Side-chain swaps in a nanobody against ribosomal protein L38e

The target was ribosomal protein L38e from leotiomyceta: MPSQVTDIKEFIEICRRKDASSAHVKKTSPQQIKFKVRCNRYLYTLVLKDQDKAEKLKQSLPPSLTISDVPKKNQKGKRVAK

The starting nanobody, numbered sequentially along its chain, was: QVQLAESGGGLVQPGGSLRLSCSASGGNFDEYDMGWYRQAPGKQRELVASILSFLPGFTNYADSVKGRFTISRDNVEKRVYLEMNNLKPEDTAVYYCNAHRGSAQYWGQGTQVTVSS

This is the structural model for those sequences.
């Protein structure tokens, strides 16, 4: 089954599902923002290029959904092998 | 901060219709996703319908009301509506208007809807 979603409306519908437990937002570049939603069976991914649209989407995720918008690996960057 | 006020509740017979209205003041109404929740005595508050701000016309409904209820919004008048048709006794609850942006949520005081013969 596909885990990547290209339609923002479809992604929002997935986030509203009862089995959606958490979401992650990662800005990988100024023109690439990835949203991921964890459901029971799959991790669904949406990629946006528009930062304003990405911010609006982030603000529209269900309030019951746990949201992380900072990659934890970046927070531990000083542990990266030199 | 957004202040919300609901109206339009009342007593209606099964099969009847009601239209709830919610007026908003303060804040930037256009930036909030709006919704209707309901809570019957002894039950948890549940989402009934929601309508997004940035995807105009994008709506979600609880399965129990799908096809019977319609949410809409008017960004000029800063109002949100819930058209309720074919009402059933199980729809009896206090209905709350909700405004949501990120983790911030704002609630109205609620309006009672009673479906009884």
């Amino acid at each position: 089954m596909p885990s990547q979603v290209t339609d923002i409306k479809e992604f929002i519908e997935i986030c509203r599902r009862k089995d959606a437990s958490s979401a992650h937002v990662k800005k990988t570049s100024p023109q690439q923002i990835k949203f991921k939603v964890r459901c029971n069976r799959y991790l669904y991914t949406l990629v946006l290029k528009d930062q304003d649209k990405a911010e609006k989407l982030k603000q529209s995720l269900p309030p019951s959904l746990t949201i992380s918008d900072v990659p934890k690996k970046n927070q531990k960057g000083k542990r990266v092998a030199k | 901060q957004v202040q919300l006020a609901e109206s339009g509740g009342g007593l209606v017979q099964p099969g009847g219709s009601l239209r709830l209205s919610c007026s908003a003041s303060g804040g930037n109404f256009d930036e909030y996703d709006m919704g209707w929740y309901r809570q019957a005595p002894g039950k948890q508050r549940e989402l009934v319908a929601s309508i997004l701000s940035f995807l105009p016309g994008f709506t979600n409904y609880a399965d129990s009301v799908k096809g019977r209820f319609t949410i809409s919004r008017d960004n000029v008048e800063k109002r949100v509506y819930l058209e309720m048709n074919n009402l059933k006794p199980e729809d009896t609850a206090v209905y709350y208007c909700n405004a949501h942006r990120g983790s911030a949520q704002y609630w109205g005081q609620g309006t009672q809807v009673t479906v009884s013969s």

All structures and binding effects described here were predicted by computation, and none was measured.

1. All told, the D33F and F58Y variant was predicted to bind the target more weakly than the starting design. The binder's Asp33 had hydrogen-bonded to target Ser60, and its Phe58 had rested against target Lys9, Ile12 and Glu13. The variant could not be placed reliably on the target, so there were no new contacts to show which swap did the harm. The starting design remained the current lead.

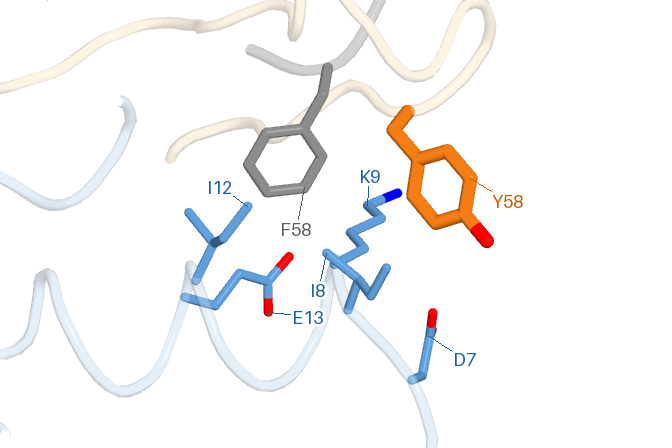
The F58Y swap near target Lys9, Ile12 and Glu13, with the old side chain in gray, the new one in orange and target residues in blue. Throughout, dashed lines are the polar contacts of just the one model drawn; the text counts only contacts that most of the models share.

2. With F58V, the binder's modelled hold on the target was essentially unchanged. The smaller valine still met target Lys9 but no longer reached Ile12 or Glu13, which suggests that the ring's extra reach added little in this design. The swap was not kept.

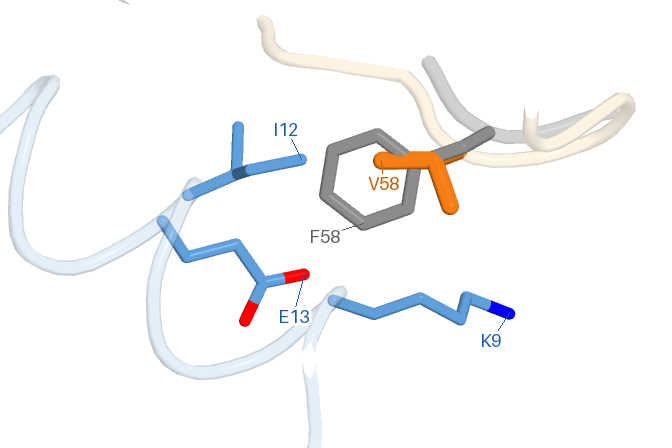
The F58V swap beside target Lys9, Ile12 and Glu13.

3. The predicted affinity conferred by H100W and A104T exceeded that of the current lead. In CDR3, His100 had touched target Ser60 and Pro63 and hydrogen-bonded to the backbone of Leu61. Trp100 bonded to the backbones of both Ser60 and Leu61 and lay against target Arg16 and Pro63. The binder's Leu47 also gained contact with target Arg16, and its Leu52 with Ser60. Neither alanine nor threonine at binder position 104 engaged the target steadily, so the broad indole ring was the likelier cause, though it was not tested alone. Both swaps were carried forward.

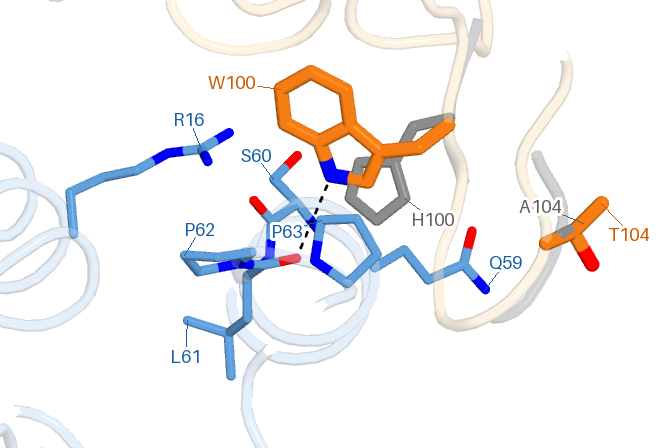
The H100W and A104T swaps with target Arg16, Ser60, Leu61 and Pro63.

4. All told, the L55F variant bound the target more strongly in the prediction. In CDR2, Leu55 had reached only target Ile8, whereas Phe55 also met Lys53, Lys56 and Leu57. The ring probably suited this helical surface by covering both aliphatic residues and the hydrocarbon stems of the lysines. Next door, the binder's Phe54 traded target Leu57 and Ser60 for Lys53, while its framework Asn60 came against target Arg16. This variant became the current lead.

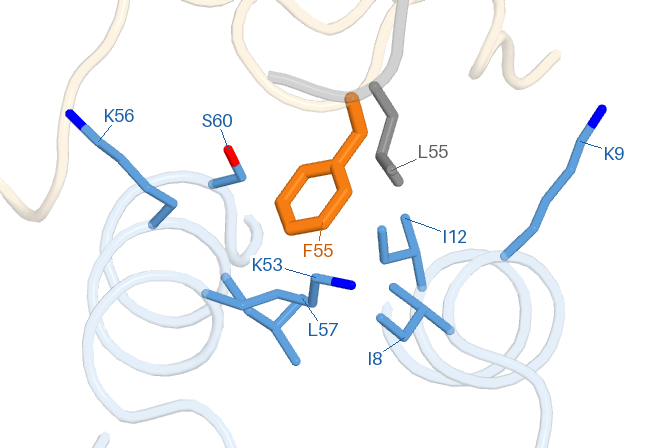
The L55F swap among target Ile8, Lys53, Lys56 and Leu57.

5. With D33S and G102P, the binder's computed hold loosened sharply. Its Asp33 had hydrogen-bonded to target Ser60, and its Gly102 had formed a backbone-to-backbone hydrogen bond with target Gln59. Proline restricts the backbone and lacks an amide hydrogen, and serine is shorter than aspartate, so either could have disturbed these bonds. No trustworthy bound structure emerged to settle the matter, and both swaps were dropped.

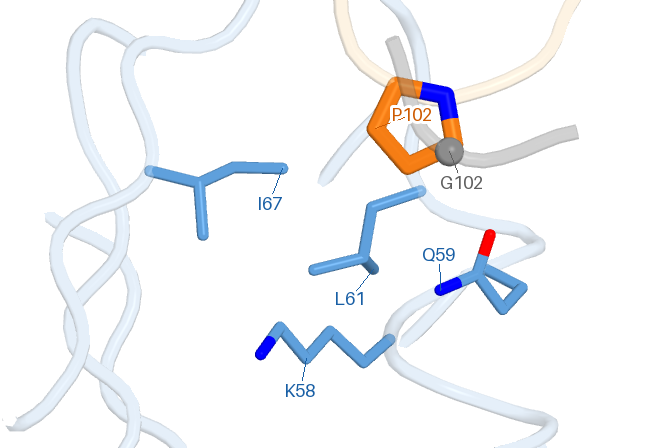
The G102P swap near target Lys58, Gln59 and Leu61.

6. The affinity expected from F55L and W100Y trailed that of the current lead by a wide margin. Leu55 only grazed target Ile8, Lys9 and Ile12, giving up the phenylalanine's broad contact, and the binder's Phe54 shifted back from target Lys53 to Leu57 and Ser60. Tyr100 hydrogen-bonded to target Arg16 and the Ser60 backbone but lacked the tryptophan's bond to Leu61. Undoing the swap from trial 4 probably explained part of the loss, leaving the tyrosine's share uncertain. Neither swap was kept.

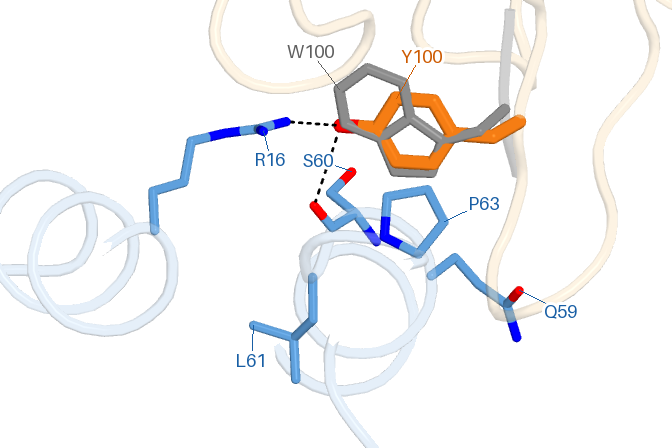
The W100Y swap with target Arg16, Ser60, Leu61 and Pro63.

7. All told, the F54Y variant was predicted to bind about as well as the current lead. Tyr54 lay against target Lys53 and Lys56 just as the phenylalanine had, and its added hydroxyl appeared to find no partner. The current lead stayed as it was.

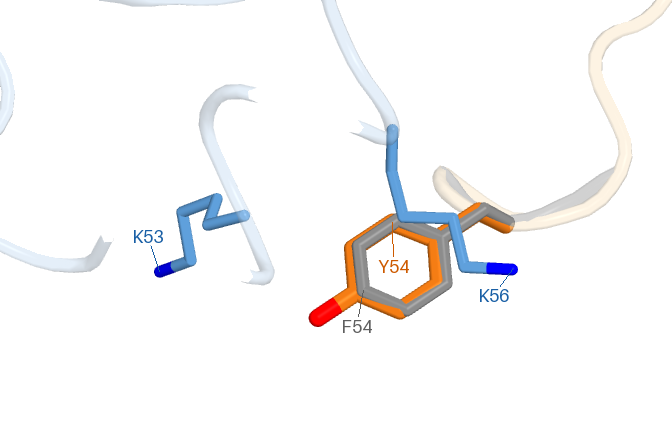
The F54Y swap beside target Lys53 and Lys56.

8. With S50G, the modelled hold on the target became much looser. Serine and glycine alike only brushed target Arg16, so the direct contact did not explain the result. Farther along CDR2, however, Leu52 lost target Ile12 and Phe54 lost target Lys53. Ser50 may have helped position the loop, a job for which flexible glycine is poorly suited. The serine was retained.

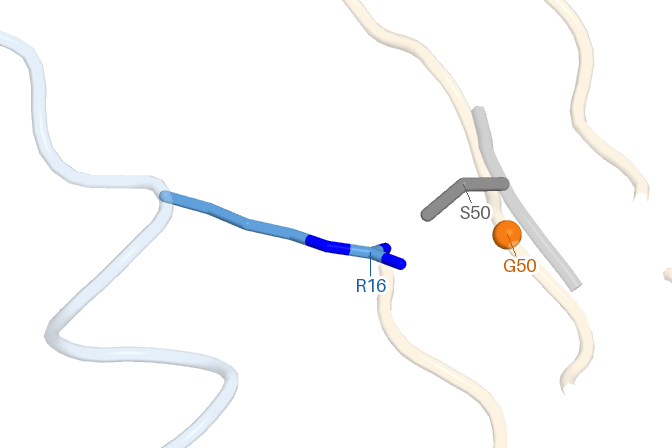
The S50G swap near target Arg16.

9. The computed affinity conferred by F55Y and R101L fell far below that of the current lead. The binder's Phe55 had covered target Ile8, Lys53, Lys56 and Leu57, but Tyr55 made no lasting contact, perhaps because burying a hydroxyl on that patch was costly. Leu101 still touched target Gln59 but could not supply the arginine's hydrogen bond. Either loss could have mattered, and both swaps were discarded.

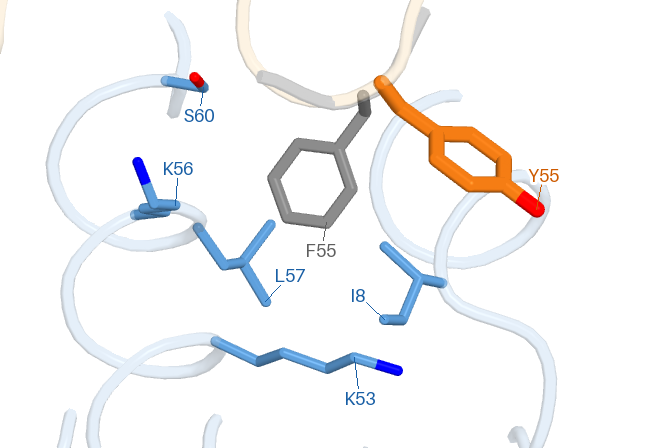
The F55Y swap with target Ile8, Lys53, Lys56 and Leu57.

10. All told, the L52M variant was expected to bind the target more weakly. The binder's Leu52 had sat against both target Ile12 and Ser60, whereas methionine merely skimmed Ser60. A compact, branched side chain seemed to fill this space better than a longer, more flexible one, although both are hydrophobic. Leu52 stayed.

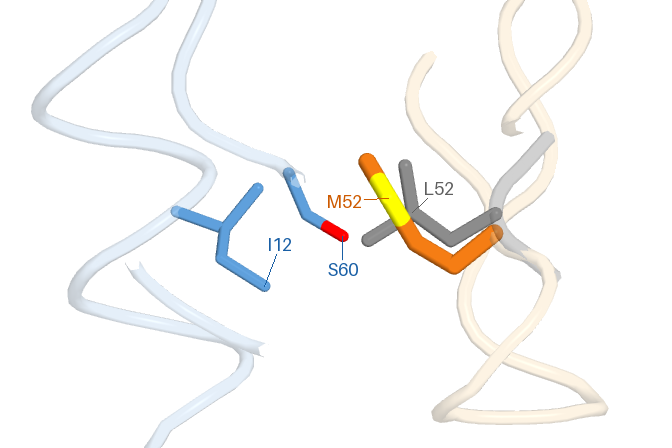
The L52M swap beside target Ile12 and Ser60.

11. With F54Y and P56D, the binder's predicted hold tightened. Its Pro56 had made no steady contact, but Asp56 formed a salt bridge with target Lys9. Tyr54 kept target Lys56 and let go of Lys53, the binder's Phe55 added target Ile12, and its Trp100 lost the bond to the target's Ser60 backbone. Because F54Y alone had been neutral on the same lead, the gain pointed to P56D, whether through the new charge pair or through freeing the loop from proline. Both swaps entered the current lead.

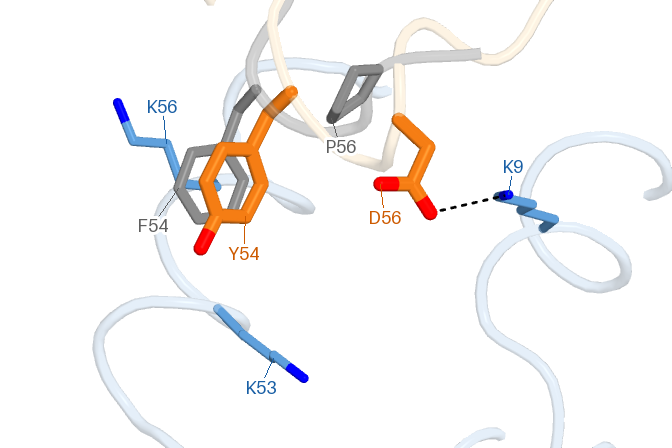
The F54Y and P56D swaps with target Lys9, Lys53 and Lys56.

12. The modelled affinity conferred by D33L lagged far behind that of the current lead. In CDR1, Asp33 had pressed against target Ser60 and hydrogen-bonded to it, while leucine hardly reached it. A bulkier, nonpolar branch probably fitted poorly beside this small polar residue. The swap was rejected.

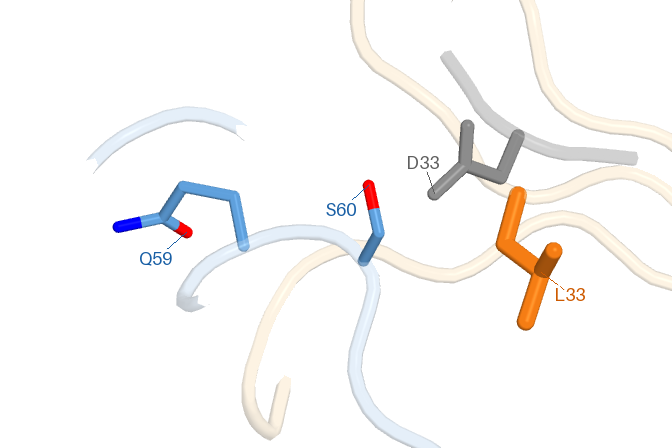
The D33L swap near target Gln59 and Ser60.

13. All told, the F58V and G102I variant was computed to bind much more weakly. Val58 kept target Lys9 and Ile12 but lost Glu13. Ile102 preserved the glycine's backbone bond to target Gln59 and even added contact there, so the contacts did not account for so large a drop. F58V had been harmless in trial 2, which cast suspicion on replacing glycine with a stiff, branched residue, although that test had used an earlier lead. Neither swap was kept.

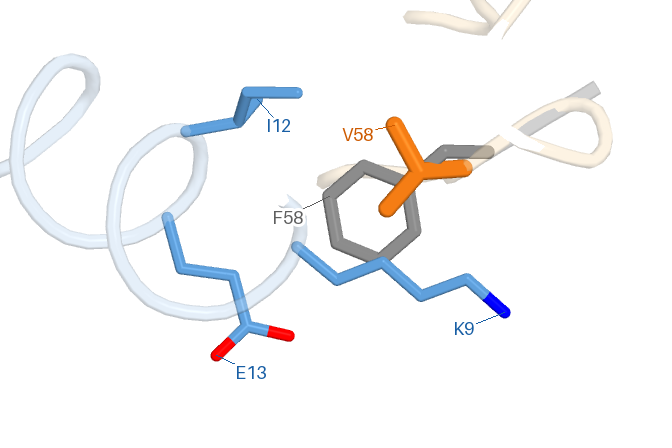
The F58V swap with target Lys9, Ile12 and Glu13.

14. With F55L and W100H, the predicted hold on the target loosened greatly. Both swaps restored starting residues. Leu55 met only target Lys9 in place of Ile8, Ile12, Lys56 and Leu57, while His100 still touched target Pro63 and bonded to the backbones of Gln59 and Leu61. The binder's Leu52 also lost its contacts, and its Asp56 the salt bridge. The two larger aromatics may together have seated their neighbours as well as themselves, and both were retained.

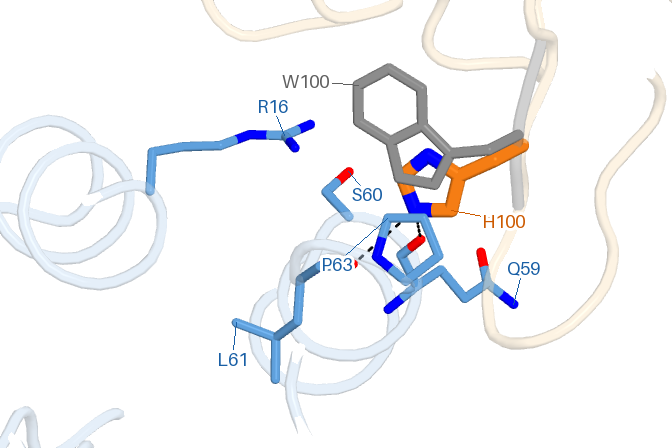
The W100H swap among target Gln59, Ser60, Leu61 and Pro63.

15. The affinity predicted for D33P and D56S roughly equalled that of the current lead. Pro33 stayed against target Ser60 without a hydrogen bond, Ser56 made only glancing contact with target Lys9, and the binder's Trp100 regained its bond to the Ser60 backbone. Unless the swaps offset each other, a close fit at position 33 mattered more than the hydrogen bond, and position 56 did not need its salt bridge. The current lead was left unchanged.

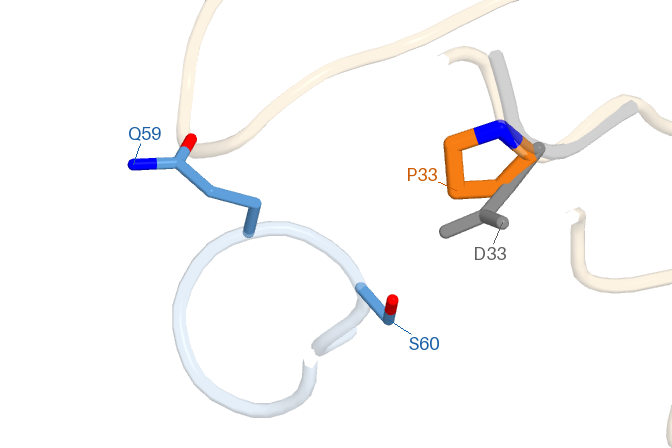
The D33P swap beside target Gln59 and Ser60.

16. All told, the R101K variant bound the target much like the current lead in the model. Lysine kept the positive charge and the contact with target Gln59 but lost the arginine's hydrogen bond, which therefore seemed dispensable. The swap was not adopted.

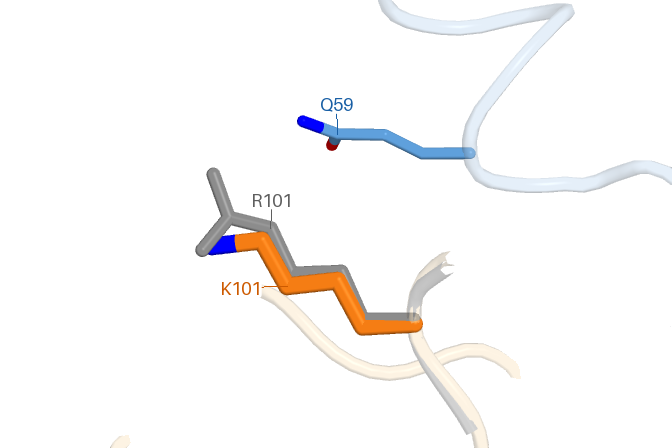
The R101K swap next to target Gln59.

17. With S50V and L52Q, the binder's computed hold slackened greatly. Val50 leaned on target Arg16, which the serine had scarcely touched, while the binder's Leu47 lost that contact. Gln52 gained a hydrogen bond to target Ser60 but gave up the leucine's packing against Ile12 and Ser60. The new contacts apparently failed to repay the lost ones, though the two effects could not be separated. Both swaps were dropped.

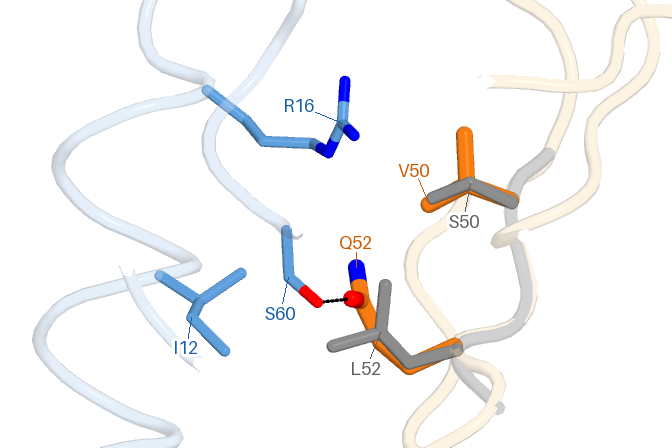
The L52Q and S50V swaps with target Ile12, Arg16 and Ser60.

The best design overall came from trial 11 and carried F54Y, L55F, P56D, H100W and A104T. It had a confidently modelled interface and was predicted to bind far more strongly than the starting nanobody.

Its sequence was: QVQLAESGGGLVQPGGSLRLSCSASGGNFDEYDMGWYRQAPGKQRELVASILSYFDGFTNYADSVKGRFTISRDNVEKRVYLEMNNLKPEDTAVYYCNAWRGSTQYWGQGTQVTVSS

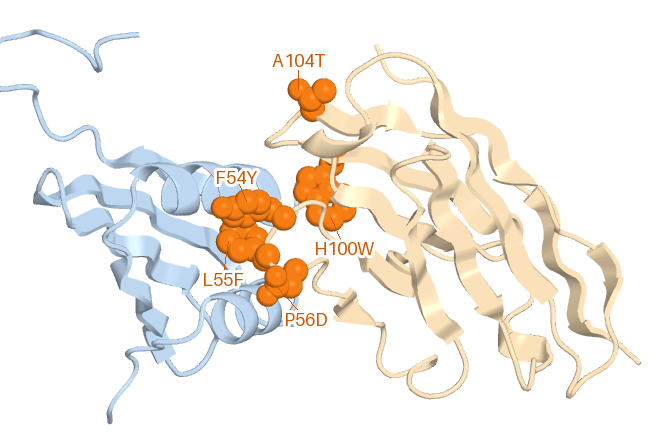
The whole final complex, with the target in pale blue, the binder in pale orange and the side chains that differ from the start as orange spheres.

Against this target, the predictions favored a binder whose CDR2 laid well-fitted hydrophobic side chains across the helices. That meant phenylalanine at position 55 for target Ile8, Ile12, Lys56 and Leu57, and leucine at 52 for target Ile12 and Ser60, with Ser50 probably supporting the loop. In CDR3, they favored tryptophan at 100, against target Pro63 and bonded to the Leu61 backbone, and glycine at 102, paired with the backbone of target Gln59. Binder position 33 was best served by a compact residue close to target Ser60, and position 56 by a small polar one near target Lys9. Aspartate at both did well, as did Pro33 together with Ser56.

There was more predicted latitude at binder position 54 (phenylalanine or tyrosine), at 101 (arginine or lysine) and, in the starting design at least, at 58 (phenylalanine or valine). The clearest choices to avoid, each tested alone, were leucine at 33 or 55, glycine at 50 and methionine at 52. Tyrosine at 55 or 100, glutamine at 52, and proline or isoleucine at 102 appeared only in pairs with weaker predicted binding, so the case against each was less certain.